Editing a Nanobody Against a Lipocalin-like Protein

The starting design is a 113-residue nanobody set against a lipocalin-like domain-containing protein from Flavobacteriales. All structures and binding effects described here are computed, and none is measured.

Target: MLRNTTWKTPITLAAVALLAMGCNKYDDGPGISLIPRTERVANTWVIDKATANGQDISSAYDQYVLTLTSGGSATLEADYTLFGVVISNSTSGTWSFANDQEELVLDFSDDQADGTYQILRLTSTELWLRKVGEDLELRLNEQ

Starting nanobody: EVQLVESGGGVVQPGGSLRLSCVASRIISRSLIMAWYRQTPGNQRDWLATIYPGDITTYADSVKGRFTVSRDNAKNTVYLQMNSLRPEDTALYYCRDETGGYWGQGTLVTVSS

Backbone model:
């Protein structure tokens, strides 16, 4: 590859601009964390606990893996066993912030897990969500 | 292959009731997450209700108190009991296996005077 001719956009300038906005703190208290919310959200997440109507449904999600990238892509993978047969499901889509970075919007191509989720907790290793419109809470940990 | 077949749709007057059924081609296990959706022309499918393992249920605000989702494991069937139906409930109703991502073909409910 001798030279860039098609896009004429430096890859590094876009990435640098995103990093420059990353000094805000949201969930971890004041003072010492400089990791932007985008970088904290960008992770591979697995279920630690899930509740619906305040009741534990974590076993319904124990095979779910949610991958969010800093570029706004999202992948949801779920493998489960039904009657001795492994069923694998994978879908992809996008994520974005809403409501001044207090909410996470997921939009998958097959509408699986689509919705707006209130962010209840966001650290470098924890992501807790409540689905807007349903009594569903998901507590995710870094894989 | 999983196939979901809805039934029980029809024409009913406002204030009436219907019970929809969703039968899977394979036995619905206690661990499956099953849901009901509806769709009007030109719009996205709207989530209505979900049943989780242990028969734990959730509902959209628009149907809470009027609709009840339930499951009969002996018949491999999930139900949607719809009471106090209104003209705005007119839609194509789908069940979905949320665990596997499979959709049924839909059953039409028409609420008209």
């Amino acid at each position: 590859m001798l030279r860039n001719t098609t896009w004429k956009t430096p890859i590094t300038l876009a990435a640098v601009a995103l990093l420059a906005m990353g000094c805000n703190k949201y969930d971890d208290g004041p003072g010492i964390s400089l990791i932007p919310r985008t970088e904290r959200v960008a992770n591979t997440w697995v279920i630690d606990k899930a509740t619906a109507n305040g009741q534990d449904i974590s076993s319904a999600y124990d095979q779910y893996v949610l991958t969010l990238t800093s570029g706004g892509s999202a992948t949801l993978e779920a493998d489960y066993t039904l009657f001795g047969v492994v069923i694998s499901n994978s879908t992809s889509g996008t994520w974005s912030f809403a409501n001044d970075q207090e909410e996470l919007v997921l939009d998958f191509s097959d509408d699986q897990a689509d919705g707006t989720y209130q962010i209840l907790r966001l650290t470098s290793t924890e992501l807790w969500l409540r689905k807007v419109g349903e009594d569903l809470e998901l507590r995710l940990n870094e894989q | 292959e999983v196939q979901l077949v809805e039934s029980g749709g029809g024409v009913v007057q406002p204030g009436g009731s219907l019970r929809l059924s969703c039968v899977a081609s394979r036995i619905i296990s206690r661990s499956l997450i099953m849901a009901w959706y509806r769709q009007t022309p030109g719009n996205q499918r709207d989530w209505l209700a979900t049943i989780y393992p242990g028969d734990i249920t959730t509902y959209a605000d628009s149907v809470k108190g009027r609709f009840t989702v339930s499951r009969d494991n002996a018949k491999n069937t999930v139900y949607l009991q719809m009471n106090s139906l209104r003209p705005e409930d007119t839609a194509l109703y789908y069940c979905r296996d949320e665990t596997g991502g499979y959709w049924g073909q839909g059953t039409l409910v028409t609420v008209s005077s």

Residues are numbered sequentially along each chain, without an antibody numbering scheme. All three of the binder's CDR loops meet the target. In CDR1, Ile27 and Leu32 rest on the target's Phe83 and Leu82, and Ile33 on its helical Ala60 and Tyr61. In CDR2, Tyr52, Pro53 and Ile56 cover a patch formed by the target's Ala52, Gln55, Ile57 and Ala60. The binder's Tyr52 and Thr58 hydrogen-bond to target Glu134, with framework Trp47 alongside. In CDR3, Arg96 hydrogen-bonds to the backbone of target Asp110, and Thr99 lies against target Tyr80. Each design edits the running best, initially this starting sequence.

The first design combines I33V and D97T. Ile33 sits against the target's Ala60 and Tyr61, while Asp97 has no steady contact. As a variant of the running best, the pair is predicted to be a much weaker binder. No reliable bound arrangement emerges. Valine may be too short to cover the helix, or Asp97 may help shape CDR3, but the two effects cannot be separated.

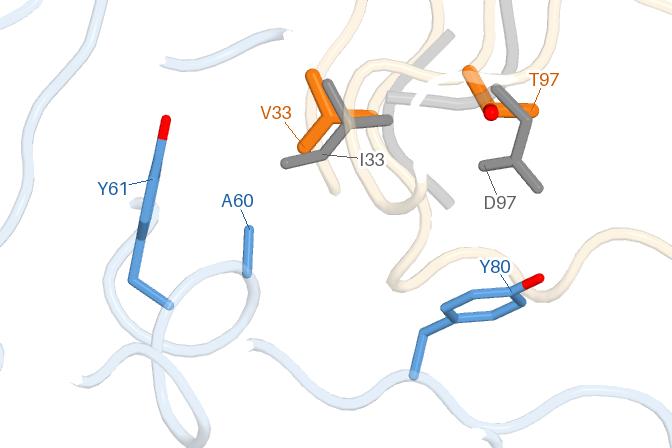
The I33V and D97T edits near target Ala60, Tyr61 and Tyr80, with old side chains gray, new ones orange and target residues blue. These views use one predicted model apiece and draw its polar contacts as dashes; the description keeps to bonds found in a majority of the models.

The next design carries I27T and Y59D. Ile27 rests on target Phe83, and Tyr59 only grazes target Gly133. Relative to the running best, these edits leave the predicted association about the same, and they are not kept. Thr27 gives up the phenylalanine and brushes target Leu82, while Asp59 stays near Gly133. Both positions appear peripheral.

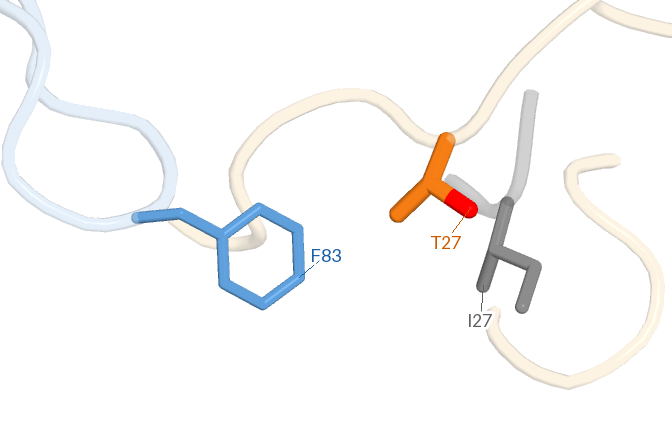
The I27T edit beside target Phe83.

P53V, T58N and R96Y come together. Pro53 touches target Ala60, Thr58 hydrogen-bonds to target Glu134, and Arg96 holds the backbone of target Asp110. Introducing these edits greatly decreases the predicted affinity, and the binder's placement becomes uncertain. Several separate anchors change at once, so none can be singled out.

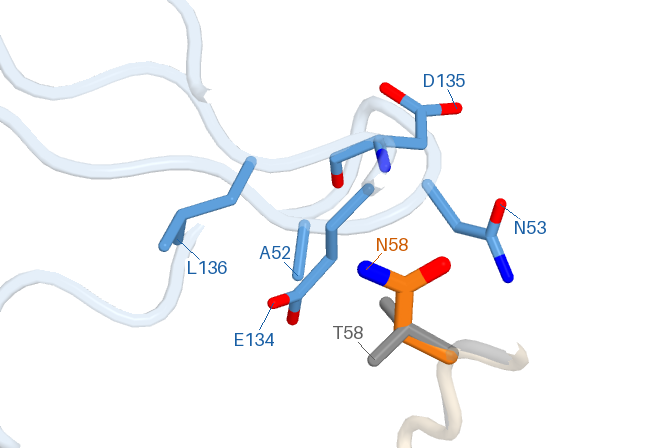
The T58N edit among target Ala52, Asn53 and Glu134.

G101R puts a long, positively charged side chain on a CDR3 glycine that has no steady contact. As far as predicted binding goes, the edit is beneficial, and this design becomes the running best. Arg101 forms salt bridges with the target's Asp111 and Asp114, lies against its Phe108 and hydrogen-bonds to that residue's backbone. Arg96 loses its hydrogen bond to target Asp110, but pairing a positive charge with this acidic stretch probably more than compensates.

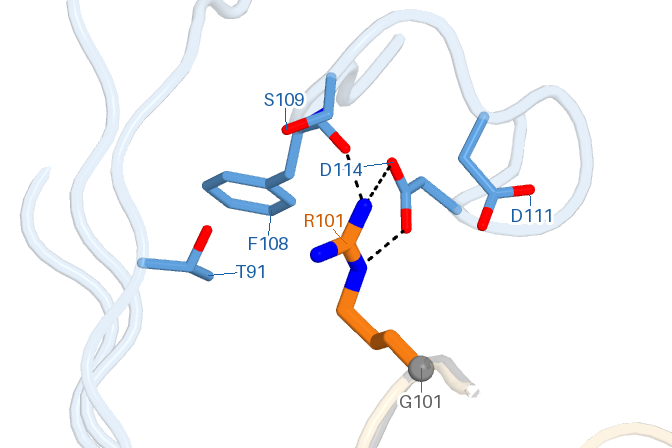
The G101R edit with target Phe108, Asp111 and Asp114.

E98K reverses the charge of a CDR3 residue that lightly touches target Ala113. The computed verdict is that binding is sharply down, with no dependable model of the complex. The slight original contact does not explain this. Target Lys131 lies nearby and might favor glutamate over lysine. An acidic target surface evidently does not welcome positive charge everywhere.

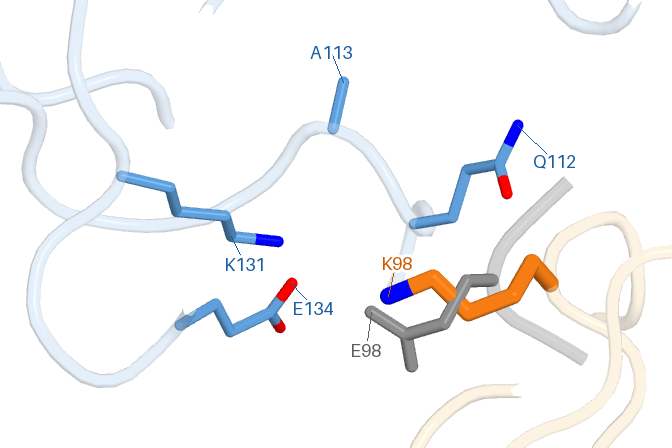
The E98K edit near target Gln112, Ala113 and Lys131.

R30S shortens a CDR1 residue that makes no lasting contact with the target. The variant is predicted to be about as good a binder as the running best, which stays in place. Ser30 is equally uninvolved, suggesting that this side chain matters little to the interface.

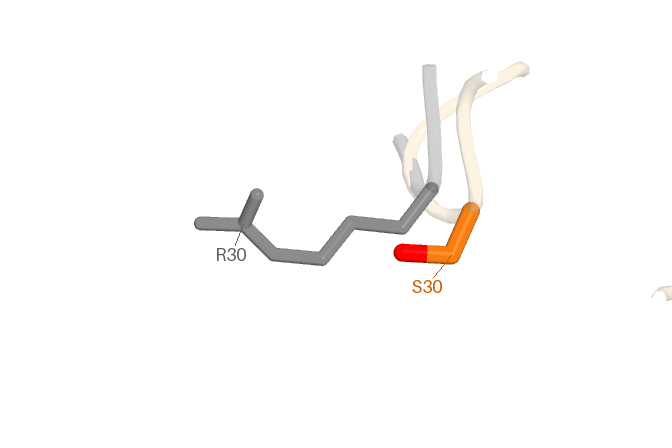
The R30S edit, with no target residue close enough to be drawn.

Another design joins S29N, Y52M and G100R. Ser29 has no steady partner, Tyr52 now nestles against the target's Ala52, Ile57 and Leu136, and Gly100 skims target Asn89. This variant is expected to be a far weaker binder, and it finds no well-defined position on the target. Losing the aromatic ring at binder position 52 is a plausible cause, though the other edits may contribute.

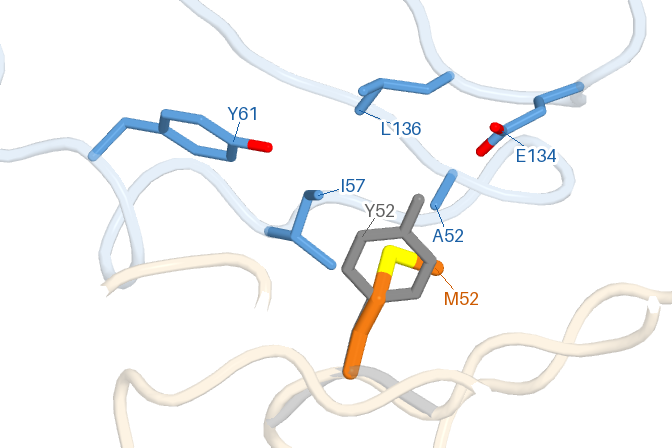
The Y52M edit among target Ala52, Ile57, Tyr61 and Leu136.

S29F places a large aromatic group at binder position 29, where serine makes no regular contact. Relative to the running best, it scarcely alters the predicted association and is not retained. Phe29 also finds no partner. Hydrophobic bulk presumably helps only where there is a surface for it to cover.

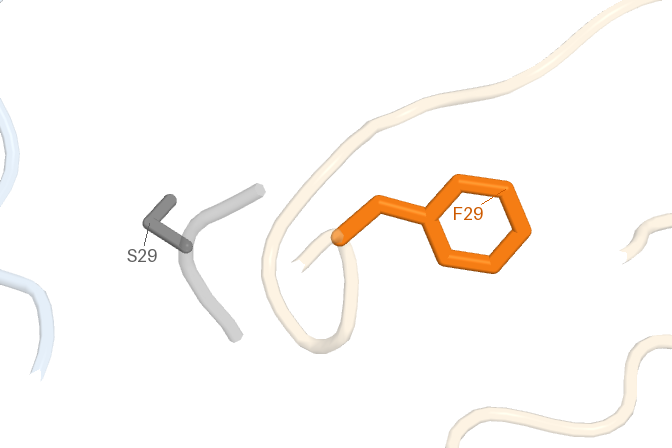
The S29F edit, with no target residue within drawing range.

The next edits are T50E, P53M and E98H. Thr50 is just in reach of target Glu134, Pro53 rests on target Ala60, and Glu98 brushes target Ala113. Introducing them lowers the predicted affinity severely and leaves the bound geometry unresolved. Glu50 could repel the target's glutamate, but the other edits fall at positions also changed in earlier poorly performing designs, so the cause is ambiguous.

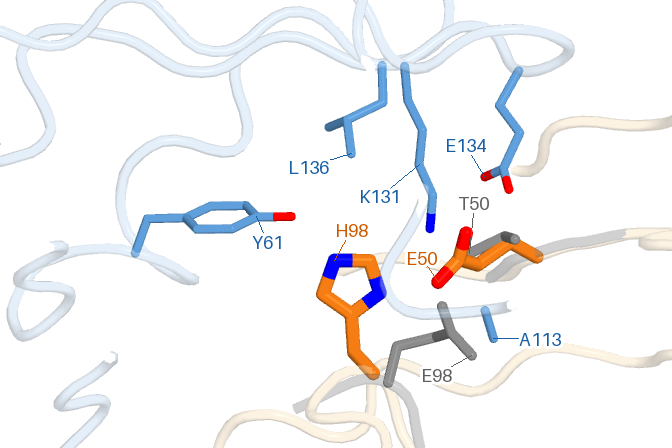
The E98H and T50E edits near target Ala113, Lys131 and Glu134.

P53G, made alone, removes the proline ring that lies against target Ala60. For predicted binding, the edit is strongly detrimental, and no convincing complex forms in the model. Glycine gives up the nonpolar contact and frees a backbone that proline restrains, which may loosen CDR2.

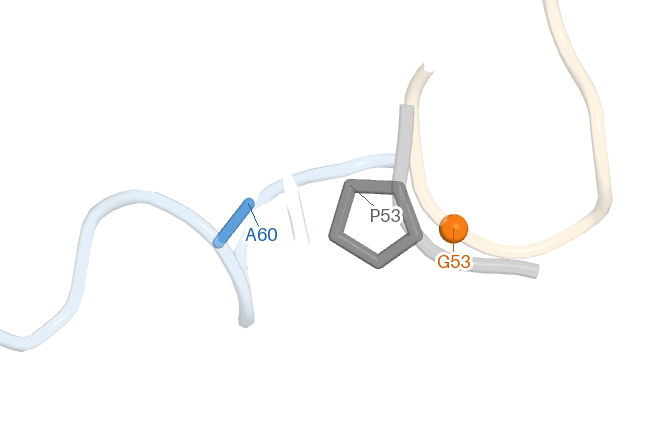
The P53G edit opposite target Ala60.

P53N replaces the same proline, again removing its ring from target Ala60, this time for a polar amide. The computed call is that binding is far down. Asn53 hydrogen-bonds to target Ser59. Elsewhere, Tyr52 gains contact with target Tyr61, and Arg101 loses its salt bridge to target Asp114. The new hydrogen bond apparently cannot replace proline's fit and rigidity, an explanation that also suits the glycine, valine and methionine variants.

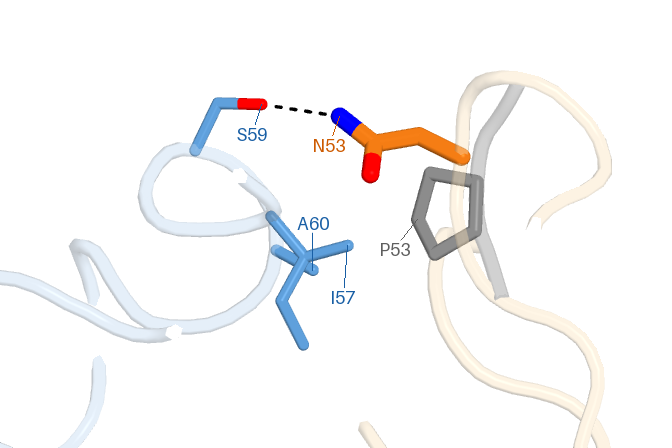
The P53N edit beside target Ile57, Ser59 and Ala60.

R30S returns in combination with G100K. Arg30 has no steady contact, and Gly100 only skims target Asn89. This variant is predicted to be a better binder than the running best, and both edits are carried forward. Lys100 lies against target Tyr80, where its methylene chain can cover the aromatic ring. Tyr52 trades target Leu136 for Tyr61 and gains a hydrogen bond to target Gln112. Arg96 regains the backbone of target Asp110, although Arg101 lets go of target Asp114. Since R30S alone was neutral and Ser30 still has no partner, G100K probably supplies the gain.

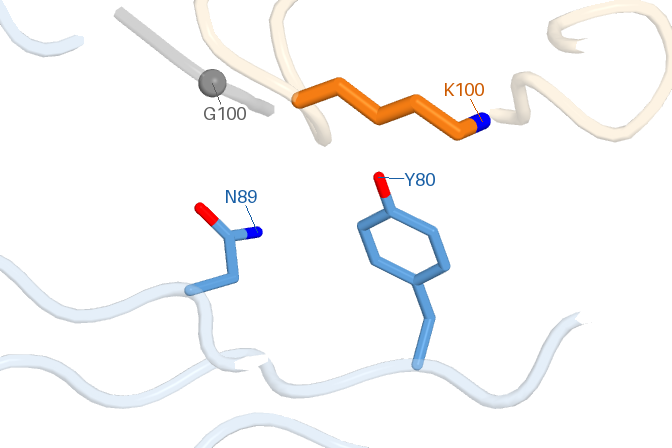
The G100K edit with target Tyr80 and Asn89.

T58V and R96Y alter two hydrogen-bond donors: Thr58 binds target Glu134, and Arg96 the backbone of target Asp110. As a variant of the running best, the pair is predicted to bind far more weakly, with no trustworthy placement. Valine keeps threonine's shape but lacks its hydroxyl, and tyrosine lacks arginine's charge. Either loss could be responsible.

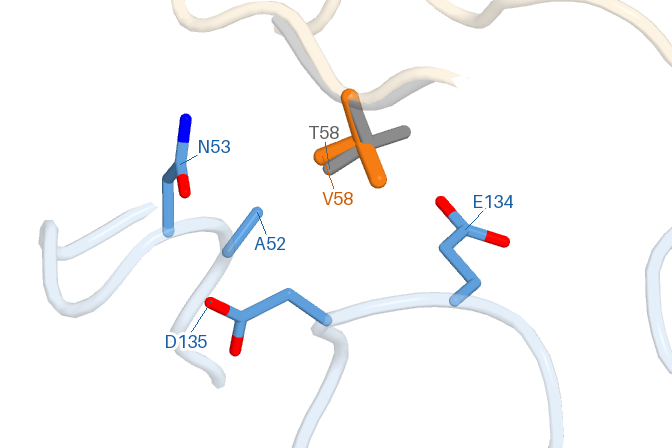
The T58V edit near target Ala52, Glu134 and Asp135.

The following design has Y52W, R96H and Y102I. Tyr52 touches the target's Ala52, Ile57 and Tyr61 and hydrogen-bonds to its Gln112 and Glu134. Arg96 holds the backbone of target Asp110, while Tyr102 grazes target Tyr80. Together the edits greatly weaken the modelled association, and the binder's orientation is left in doubt. Tryptophan is bulkier than tyrosine and has no hydroxyl, while histidine is shorter than arginine and mostly uncharged. Both are reasonable suspects, but neither is isolated.

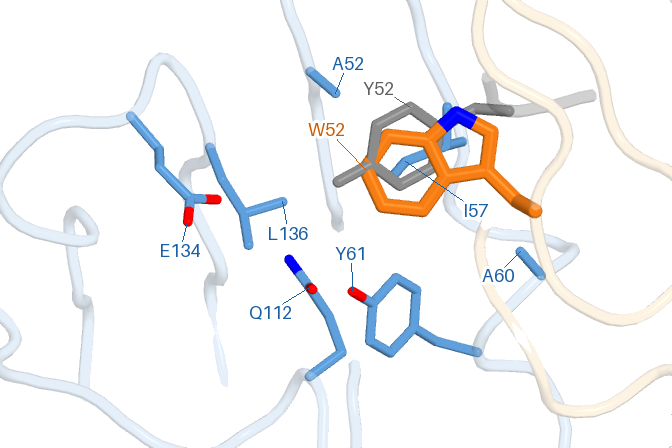
The Y52W edit among target Ile57, Tyr61, Gln112 and Glu134.

I28T, I56V and Y102M are made together. Ile28 has no steady contact, Ile56 lies on the target's Ala52, Gln55 and Ile57, and Tyr102 is marginally in contact with target Tyr80. Introducing them increases the predicted affinity, and all three enter the running best. Thr28 settles against target Leu82, Val56 keeps the partners isoleucine had, and Met102 has no steady partner. Arg96 now lies along target Asp110 and forms a salt bridge with it. The binder may be seating itself more closely, though no single edit can take the credit.

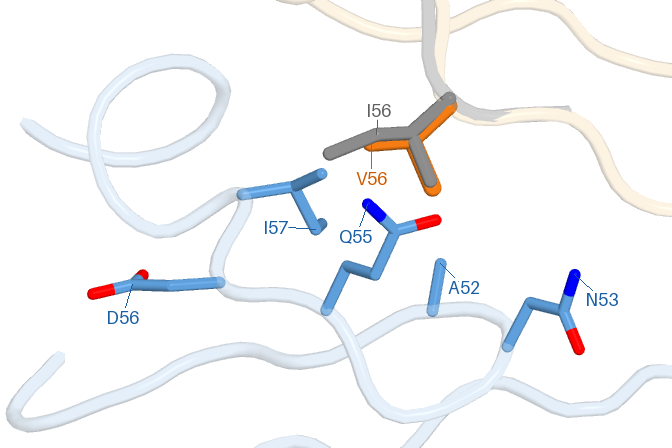
The I56V edit beside target Ala52, Gln55 and Ile57.

T58L substitutes a larger, nonpolar side chain for the threonine that hydrogen-bonds to target Glu134. As far as predicted binding goes, the edit is detrimental. Leu58 touches the target's Ala52 and Asp135 instead. Tyr52 also loses its hydrogen bond to Glu134, and framework Trp103 loses one to target Asp110, against which Arg96 sits less closely. A small hydroxyl-bearing residue seems to support the wider interface, consistent with the asparagine and valine variants at this position.

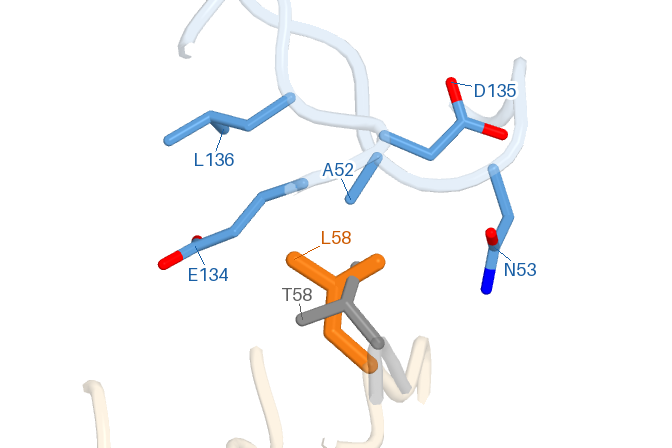
The T58L edit near target Ala52, Glu134 and Asp135.

T28W and T50L enlarge two threonines. Thr28 rests on target Leu82, and Thr50 lightly touches target Glu134. The computed result is that binding is steeply down, and no credible bound arrangement remains. Tryptophan may crowd the target's Leu82, or leucine may disturb the polar surroundings of its Glu134. The pair does not distinguish these possibilities.

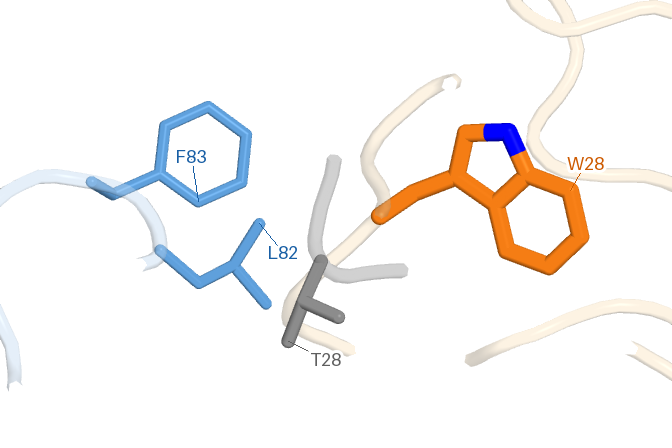
The T28W edit beside target Leu82 and Phe83.

The best design overall carries I28T, R30S, I56V, G100K, G101R and Y102M. It is predicted to bind far better than the start, with a confidently modelled interface.

Final nanobody: EVQLVESGGGVVQPGGSLRLSCVASRITSSSLIMAWYRQTPGNQRDWLATIYPGDVTTYADSVKGRFTVSRDNAKNTVYLQMNSLRPEDTALYYCRDETKRMWGQGTLVTVSS

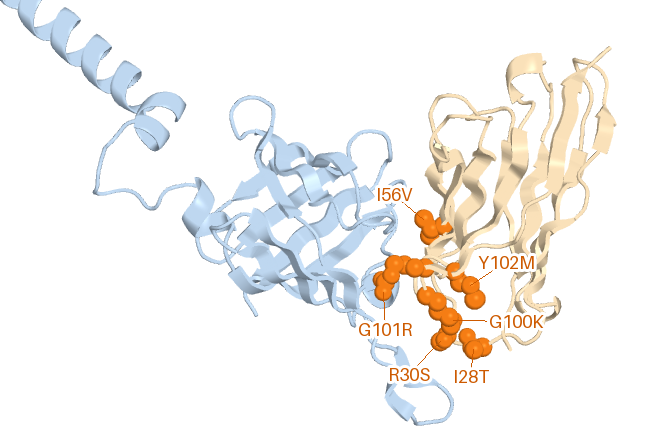
The whole final complex, with the target pale blue, the binder pale orange and side chains that differ from the start as orange spheres.

Against this target, the predictions favor a CDR2 that preserves its close fit. The binder's Pro53 belongs against target Ala60, and its Thr58 supplies a hydroxyl to target Glu134, with single edits supporting both choices. Tyr52 appears to offer a ring to the target's Ile57 and Tyr61 and hydrogen bonds to its Gln112 and Glu134. Modest side chains complete the surface: Ile33 on the target's helix, Val56 by its Ile57 and Thr28 on its Leu82.

In CDR3, the predictions favor long, basic side chains at particular positions. In the final model, the binder's Arg96 pairs with target Asp110, assisted by Trp103. Lys100 covers target Tyr80, and Arg101 pairs with target Asp111 while hydrogen-bonding to target Asn89 and the backbone of target Ser90. Glu98, against target Gln112, is best retained. The clearest things to avoid in the binder are replacing Pro53, putting leucine at 58 and putting lysine at 98. Changes at 52 and 96, and larger residues at 50, also look unfavorable, although they appear only in combinations. Binder positions 27, 29, 30 and 59 tolerate the substitutions tried, with no predicted gain of their own.